The target is a Csp1 family copper storage protein, a four-helix bundle from an unclassified Synechococcus, and the sequence used may be just one domain of it. The site lies mainly on two neighboring helices and the loop between them, where nonpolar side chains sit among charged ones.

Target sequence: MAQANINLTINRREMISALGLTAVGAAAPSAASALTHQVTNGAAPTEKDAALTASSGNISAPNPYANCIITAKNCVASAEICLTKMVELLAKGEETFFECAVATRQMLPICEALLSLSAQESPLTTGIAKLSIKSCTECAAACKPHIDHHPACQECYLSCLACIKSCREIT

Starting design, a 77-residue minibinder: GSSSSEESALKYYKIAKEMLKDDEDFDEELFEKAVERVRKALEYFESEGKEGVSDYLAAQLAVDIYEKLKKEKRKKQ

In silico complex, binder last:
């Protein structure tokens, strides 16, 4: 009974879970096929054709949040790349990258929420968009001093500006 | 209160350390180095008149740095 029966074989994963970070891939929660209400009479080819047509129509359909979907995806990707580089620099003792590391790590969950809610056309989307403007503004400011020497910072900076613009269009 | 903010940060570093100690390849020296990297970086950040870094976020970065230092040590060996 002495040692705590701690079953933490991978403490990093448990730390992430204990700290509330779950990478729920912005799942396509509604794998949508809410059941094709099957008009079934052996018309399988038309079902495929209808799906292709609907997909094509969805691409052209006006989603009021389409720009936020695009820019939020880019923000998540660029922030992960930037954070990875910032951690590398901090491990070498380069303290001037700390603000960028903090800003990118904090911005990530916000952009993930923006992406998910925008894709859902959630009534909460404008609320998260306002928070995203604040977070992306802080992250852009933190990345800006480094954009000439670090491509990861430049890409993150630009993605933050694009996300701010997209969020302003719906707020 | 003035002592509570440093004690709060130490609490999160201690929690991270306790969770990592069960790893077969836990390297306490590298973990303490990672924590020192974060502490010095935070001191620099605050010396510039900035604030707003949560103790939780600082601990997350310390773990990230620790994992990077471990990878670099394995590559040299």
């Amino acid at each position: 009974m002495a040692q705590a029966n701690i079953n933490l074989t991978i403490n990093r994963r448990e730390m992430i879970s204990a700290l509330g970070l779950t990478a729920v891939g912005a799942a396509a929660p509604s794998a949508a096929s809410a059941l094709t209400h099957q008009v079934t009479n052996g018309a399988a080819p038309t079902e495929k054709d209808a799906a292709l047509t609907a997909s094509s129509g969805n691409i052209s359909a006006p989603n009021p949040y389409a720009n936020c979907i695009i820019t939020a995806k880019n923000c998540v990707a660029s922030a992960e790349i930037c954070l990875t580089k910032m951690v590398e620099l901090l491990a070498k003792g380069e303290e001037t990258f700390f603000e960028c590391a903090v800003a990118t790590r904090q911005m990530l969950p916000i952009c993930e929420a923006l992406l998910s809610l925008s894709a859902q056309e959630s009534p909460l989307t404008t609320g998260i968009a306002k928070l995203s403007i604040k977070s992306c503004t802080e992250c852009a400011a933190a990345c800006k001093p480094h954009i000439d020497h670090h491509p990861a910072c430049q890409e993150c900076y630009l993605s933050c500006l694009a996300c701010i613009k997209s969020c302003r269009e719906i707020t | 209160g003035s002592s509570s903010s440093e004690e709060s940060a130490l609490k999160y570093y201690k929690i991270a350390k306790e969770m990592l100690k069960d790893d077969e390849d836990f390297d306490e020296e590298l973990f303490e180095k990672a924590v020192e990297r974060v502490r010095k970086a935070l001191e620099y950040f605050e010396s510039e008149g900035k604030e707003g870094v949560s103790d939780y976020l600082a601990a997350q970065l310390a773990v990230d740095i620790y994992e990077k230092l471990k990878k670099e040590k394995r590559k040299k060996q």

Every structure and binding effect described here was predicted by computer, and none was measured.

In the starting model, the binder's second and third helices lay across a nonpolar patch formed by target V87, L90, A91, F98 and V102. At its edges, binder K50 paired with target E99, and binder D64 with target R105. The first helix touched the target near its N-terminus. Each candidate was built on the reference, meaning the best design up to that point, and compared with it. Swaps always refer to binder residues.

Candidate 1, D22→E + V38→H + K40→R + L57→R, was strongly disfavored by the calculation. No reliable pose emerged, so its contacts could not be read. In the reference, loop residue D22 had no steady partner, and V38 and K40 on the second helix only grazed the target. L57, on the third helix, rested against target V102 and R105. Arginine there would replace a nonpolar contact and put two positive charges together, making it a plausible culprit, though the four swaps could not be separated.

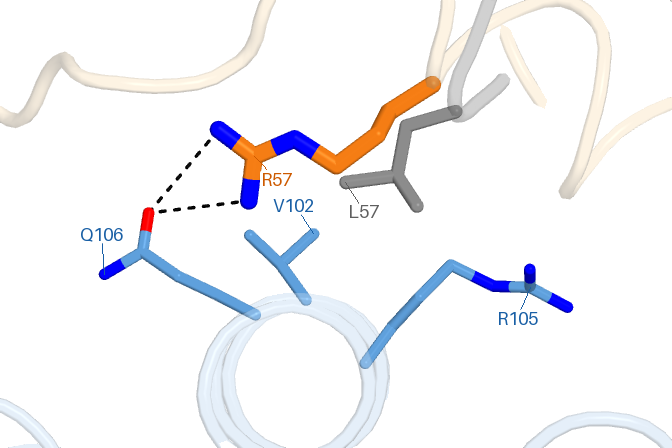
L57→R near target V102, R105 and Q106, with the old side chain in gray, the new one in orange and target residues in blue. In every panel, a dashed line is a polar contact in that particular model; the description keeps to bonds found in a majority of the models.

Candidate 2, A41→G, left predicted binding essentially unchanged. This second-helix alanine had leaned on target E95 and F98, which glycine hardly reached. The pose shifted, and binder R37 gained a hydrogen bond to the backbone of target L90. Either the methyl group mattered little or the new bond made up for it. The starting design remained the reference.

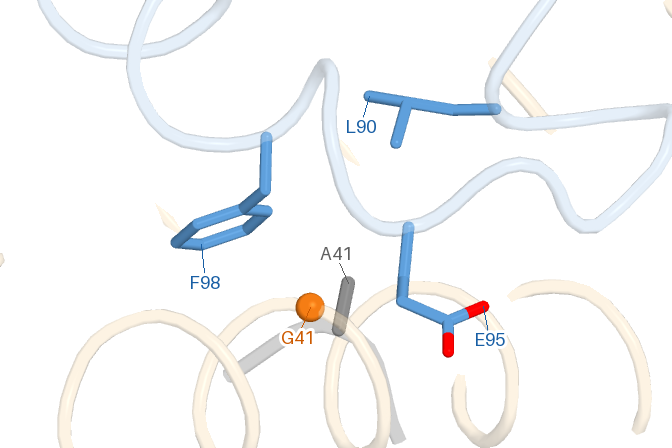
A41→G with target L90, E95 and F98.

With L61→R, candidate 3 was predicted to bind far more weakly. L61 sat in the middle of the third helix, against target F98, A101 and R105, and the variant had no dependable pose. Leucine suits such a sheltered spot, whereas arginine would probably have to bury its charge next to another positive one.

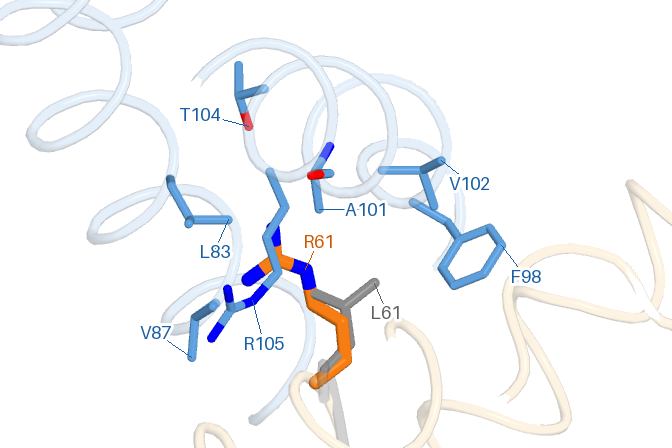
L61→R laid onto the earlier pose, among target residues including F98, A101, V102 and R105.

Candidate 4 carried K40→E + A41→N + Y44→K + Q60→E and was disfavored by the calculation. The pose moved, and on the third helix E60 formed a salt bridge with target R105. On the second, N41 kept alanine's partners, but E40 brought a negative charge close to target E95, and K44 gave up the tyrosine's contacts with target E95 and T96. Repulsion and the missing ring may have outweighed the new ion pair.

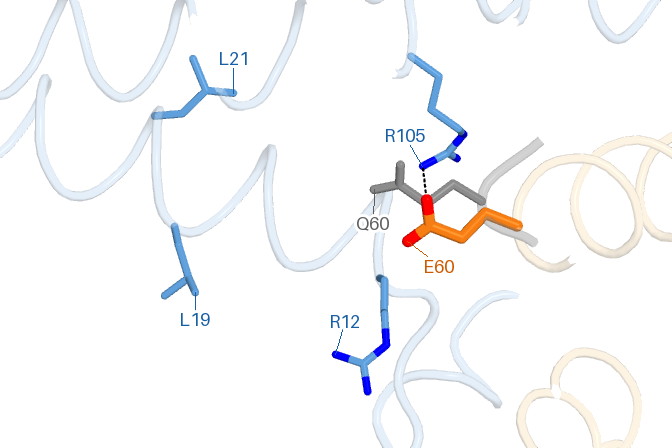
Q60→E with target R105, R12, L19 and L21.

F45→H, in candidate 5, made no appreciable difference to predicted binding. Histidine at this second-helix position lay against target F98 and E99, just as phenylalanine had. A smaller, more polar ring was apparently acceptable where the nonpolar patch meets a charged edge, but the swap was not kept.

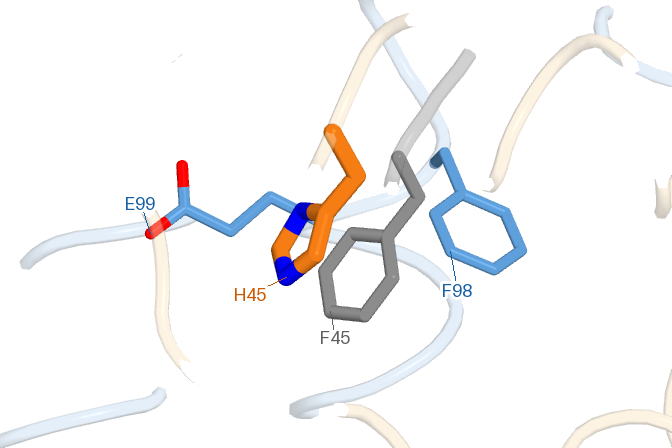
F45→H beside target F98 and E99.

Candidate 6, A16→D + M19→V + L20→V + V53→R, was predicted to diminish binding sharply. On the first helix, position 16 had no steady partner in either form. M19 had touched target E14 and M15, and L20 target N11, but the shorter valines merely brushed target S17 and R13 in a shifted pose. In the loop before the third helix, R53 retained valine's contact with target V102 and lost the one with F98. Weaker packing in either region could have contributed, as could a charge beside the nonpolar patch.

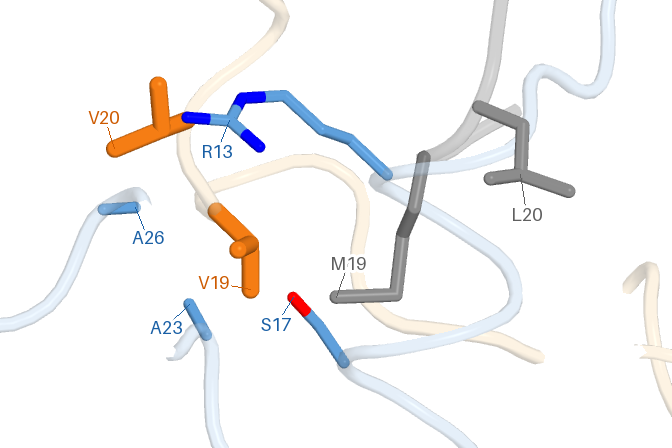
M19→V + L20→V with target R13, S17, A23 and A26, the old binder laid onto the new pose.

For candidate 7, L20→Y + D23→S + A41→L + A59→G, predicted binding stayed about level. Y20 and the loop residue S23 made no steady target contacts, and position 59 on the third helix remained marginal. L41 reached target F98 and V102, while binder L42 lost F98. Binder Y44 traded target E95 and T96 for contact with F98 and a hydrogen bond to E99. Gains and losses seem to have canceled, and L20's contact with target N11 looked dispensable. The reference did not change.

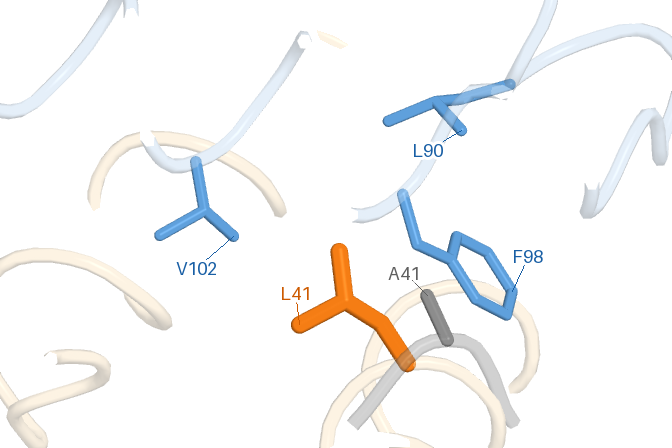
A41→L with target L90, F98 and V102, the old binder laid onto the new pose.

Candidate 8, V53→Y, was predicted to bind more weakly. Valine had touched both target F98 and V102 from the binder's loop, while tyrosine touched only V102. A new salt bridge between binder D23 and target R12 did not make up the difference. Like arginine earlier, the larger side chain lost F98, suggesting that compact valine fitted this corner better.

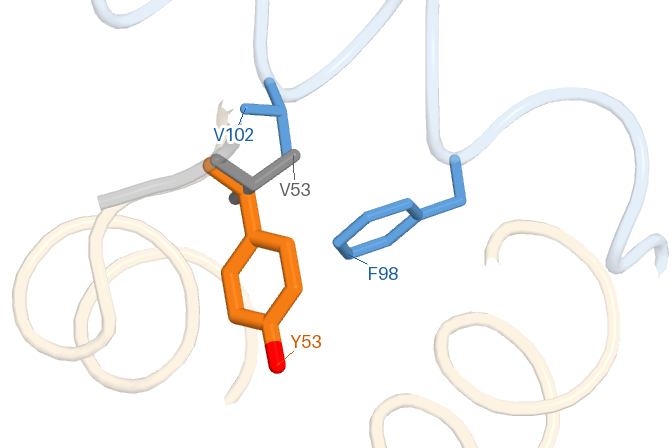
V53→Y next to target F98 and V102.

The calculation favored candidate 9, F45→Y, which became the reference. The ring still met target F98 and E99. As the pose adjusted, binder L57 picked up target Q106, while binder M19 lost target M15 and binder K68 lost target A91. Tyrosine keeps a full-sized aromatic ring and adds a hydroxyl that may suit the polar edge, but no new hydrogen bond appeared, so the contacts did not clearly explain the gain.

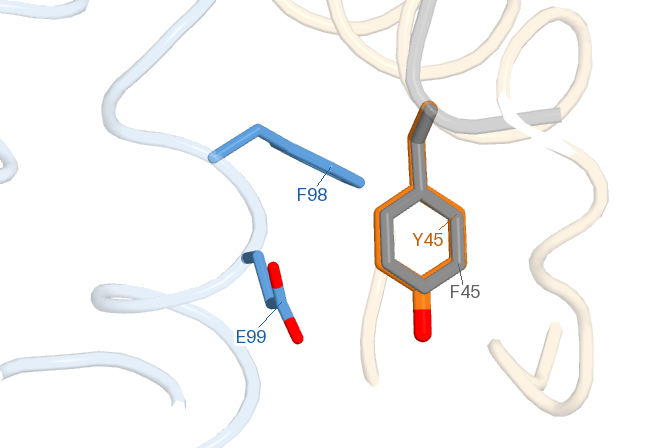
F45→Y against target F98 and E99.

Candidate 10, R37→G + Y45→F + I65→S + K68→R, was predicted to bind much more weakly. On the second helix, G37 lost arginine's hydrogen bond to the backbone of target A91 and its contact with G93, and F45 undid the previous gain. On the third, I65 had covered target L90 and A91, whereas serine touched V87 and hydrogen-bonded to its backbone. R68 formed a salt bridge with target E88, although binder E72 also came close to that acid. The new polar contacts were probably poor compensation for stripping away side-chain bulk around target A91.

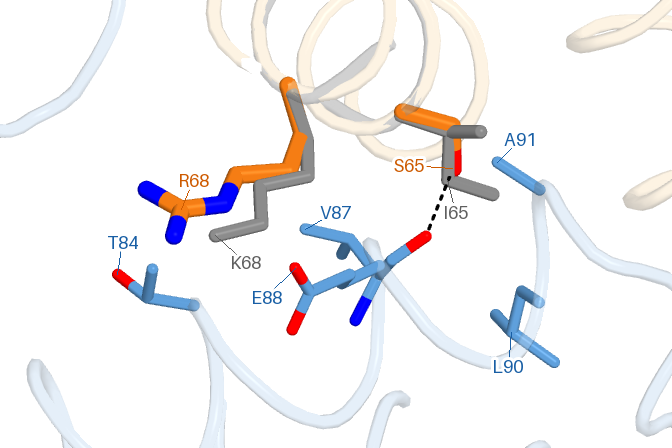
K68→R + I65→S with target T84, V87, E88, L90 and A91, the old binder laid onto the new pose.

L42→H alone made candidate 11, and it was predicted to diminish binding greatly. This second-helix position touched target F98 both before and after, while the pose shifted and binder L61 made contact with target A101. The contacts offered no clear reason for so large a drop.

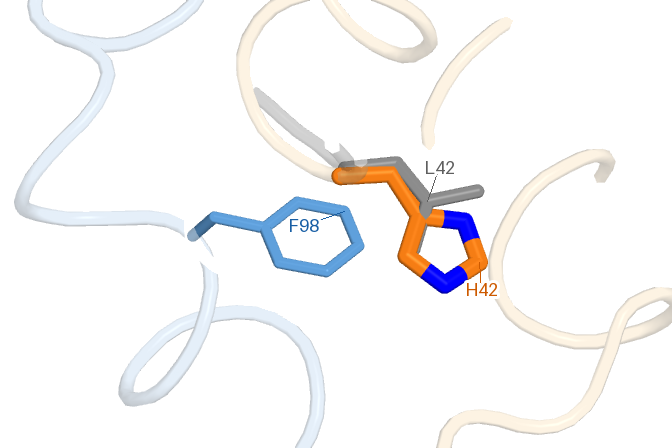
L42→H with target F98, the old binder laid onto the new pose.

Candidate 12, K33→L + A41→G + L42→H + K68→Y, was predicted to boost binding and took over as the reference. Position 33 on the second helix had no steady target contact either way, G41 only skimmed target E95 and F98, and H42 stayed against F98. Y68 spanned target E88 and A91, where lysine had reached only E88, and binder R37 and L61 added target L90 and A101, respectively.

The interesting part was that L42→H had been strongly disfavored alone and A41→G had been neutral in the starting design. Perhaps the adjacent glycine let the histidine settle differently, or the broad tyrosine ring added enough packing to offset it. No variant isolated the cause, so the gain belonged to the set.

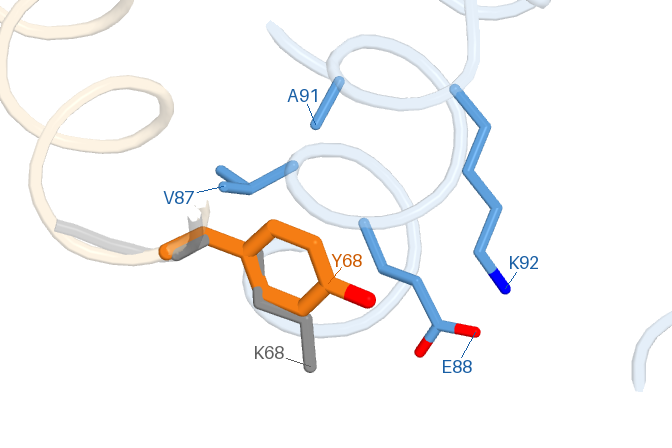
K68→Y with target V87, E88, A91 and K92.

Candidate 13, R37→K, was neither favored nor disfavored by the calculation. Lysine still lay along target L90 and A91, but lost G93 and the hydrogen bond to the A91 backbone, while binder Y68 gained target V87. A long side chain over this helix end seemed to matter more than that particular bond. Arginine was retained.

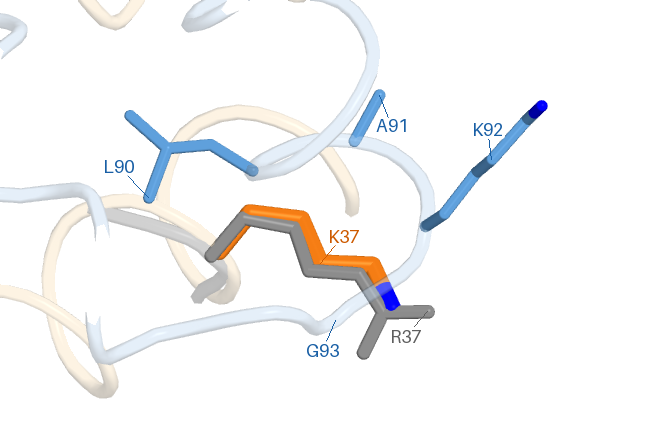
R37→K near target L90, A91, K92 and G93.

Predicted binding fell steeply for candidate 14, G41→R + V53→S + L57→M + D64→P. R41 made a salt bridge with target E99 and a hydrogen bond to the E95 backbone, but in the shifted pose binder Y44 lost target E95 and T96, and binder Y45 lost F98. S53 also lost target F98, and M57 exchanged target R105 for Q106. P64 could not keep the salt bridge with R105, and proline, lacking a backbone NH, may have distorted the third helix as well.

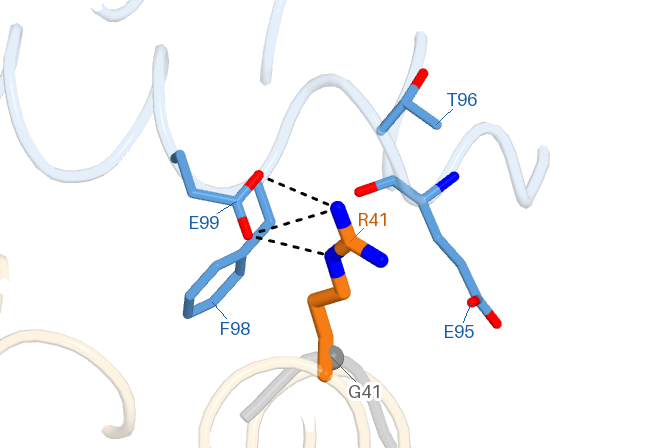
G41→R with target E95, T96, F98 and E99, the old binder laid onto the new pose.

Candidate 15, G41→Y, was disfavored by the calculation. The tyrosine touched target L90, G93, E95 and F98 and hydrogen-bonded to the backbones of L90 and G93. However, the pose shifted, binder R37 lost target L90 and G93, and binder Y44 lost T96. The big ring seems to have made its contacts at its neighbors' expense.

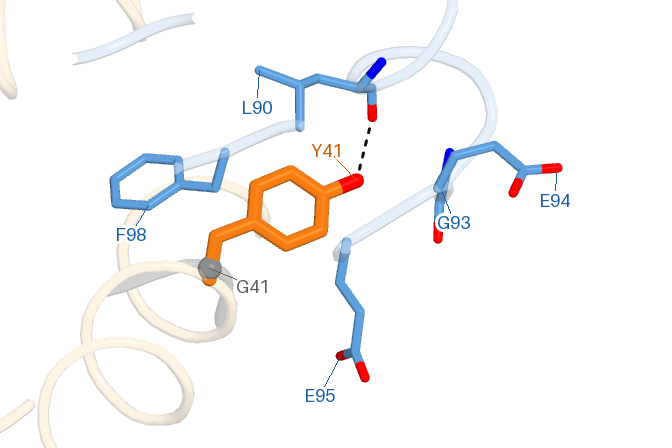
G41→Y among target L90, G93, E94, E95 and F98, the old binder laid onto the new pose.

In candidate 16, Q60→E had little effect on predicted binding and was not carried forward. Glutamate kept glutamine's contact with target R105 and added a salt bridge as the pose shifted. Binder D64 already paired with that arginine, so a second acid may have offered little beyond the cost of shedding its water.

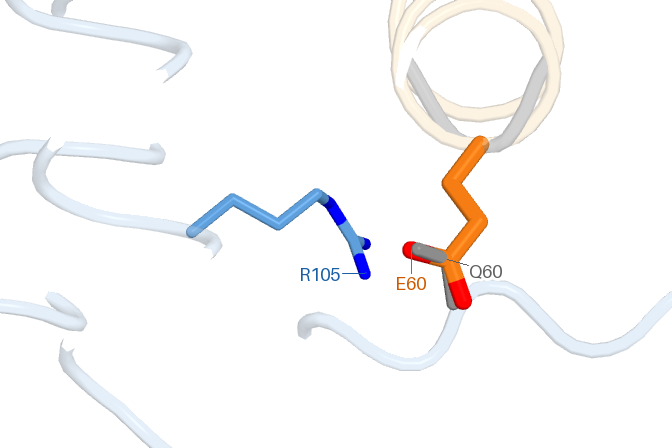
Q60→E beside target R105, the old binder laid onto the new pose.

Candidate 17, V38→A + G41→N + Y44→K + D64→E, was predicted to bind far more weakly. A38 stayed marginal, and E64 preserved both the contact with target V87 and the salt bridge with R105. N41 pressed on target E95 and F98, but K44 scarcely reached E95, and binder R37 lost its packing against target L90, A91 and G93. Those second-helix losses probably outweighed a new salt bridge between binder K40 and target E95. As in candidate 4, A or G at position 41 and Y44 were replaced together, so the blame could not be divided.

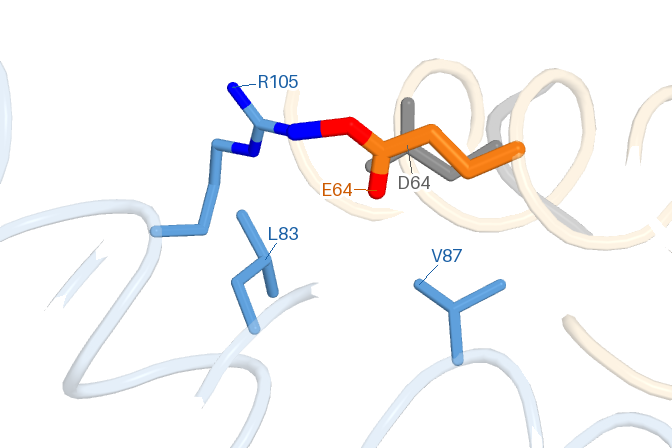
D64→E with target L83, V87 and R105.

The best design overall was candidate 12, which differed from the start by K33→L + A41→G + L42→H + F45→Y + K68→Y. It had a confidently modelled interface and was predicted to bind much more tightly than the starting design.

Final sequence: GSSSSEESALKYYKIAKEMLKDDEDFDEELFELAVERVRKGHEYYESEGKEGVSDYLAAQLAVDIYEYLKKEKRKKQ

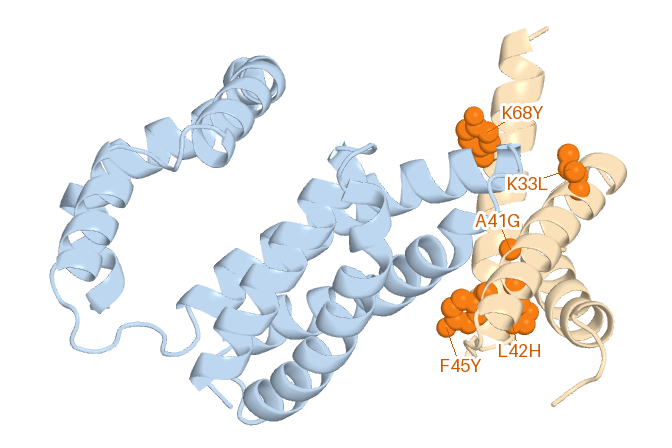
The final complex, with the target in pale blue, the binder in pale orange and side chains that differ from the start as orange spheres.

For this target, the predictions favored a nonpolar center on the binder: compact V53 against target F98 and V102, L57 and L61 around target V102 and R105, and I65 and L69 over target A91. Around it, the best model had tyrosines at binder 44, 45 and 68, with the most direct evidence at 45, and a long arginine at 37, where lysine did about as well. Binder K50 and D64 supplied opposite charges for target E99 and R105, though an extra acid at 60 brought no predicted gain.

The calculations argued against arginine at binder 61 and tyrosine at 41 or 53, and they supported histidine at 42 only alongside its companion swaps. Arginine at 57, lysine at 44, proline at 64 and small residues at 37 and 65 appeared only in disfavored combinations, so they were suspect without being individually tested. Overall, the predictions favored preserving the packing around target A91 and F98 over trading it for extra salt bridges or hydrogen bonds.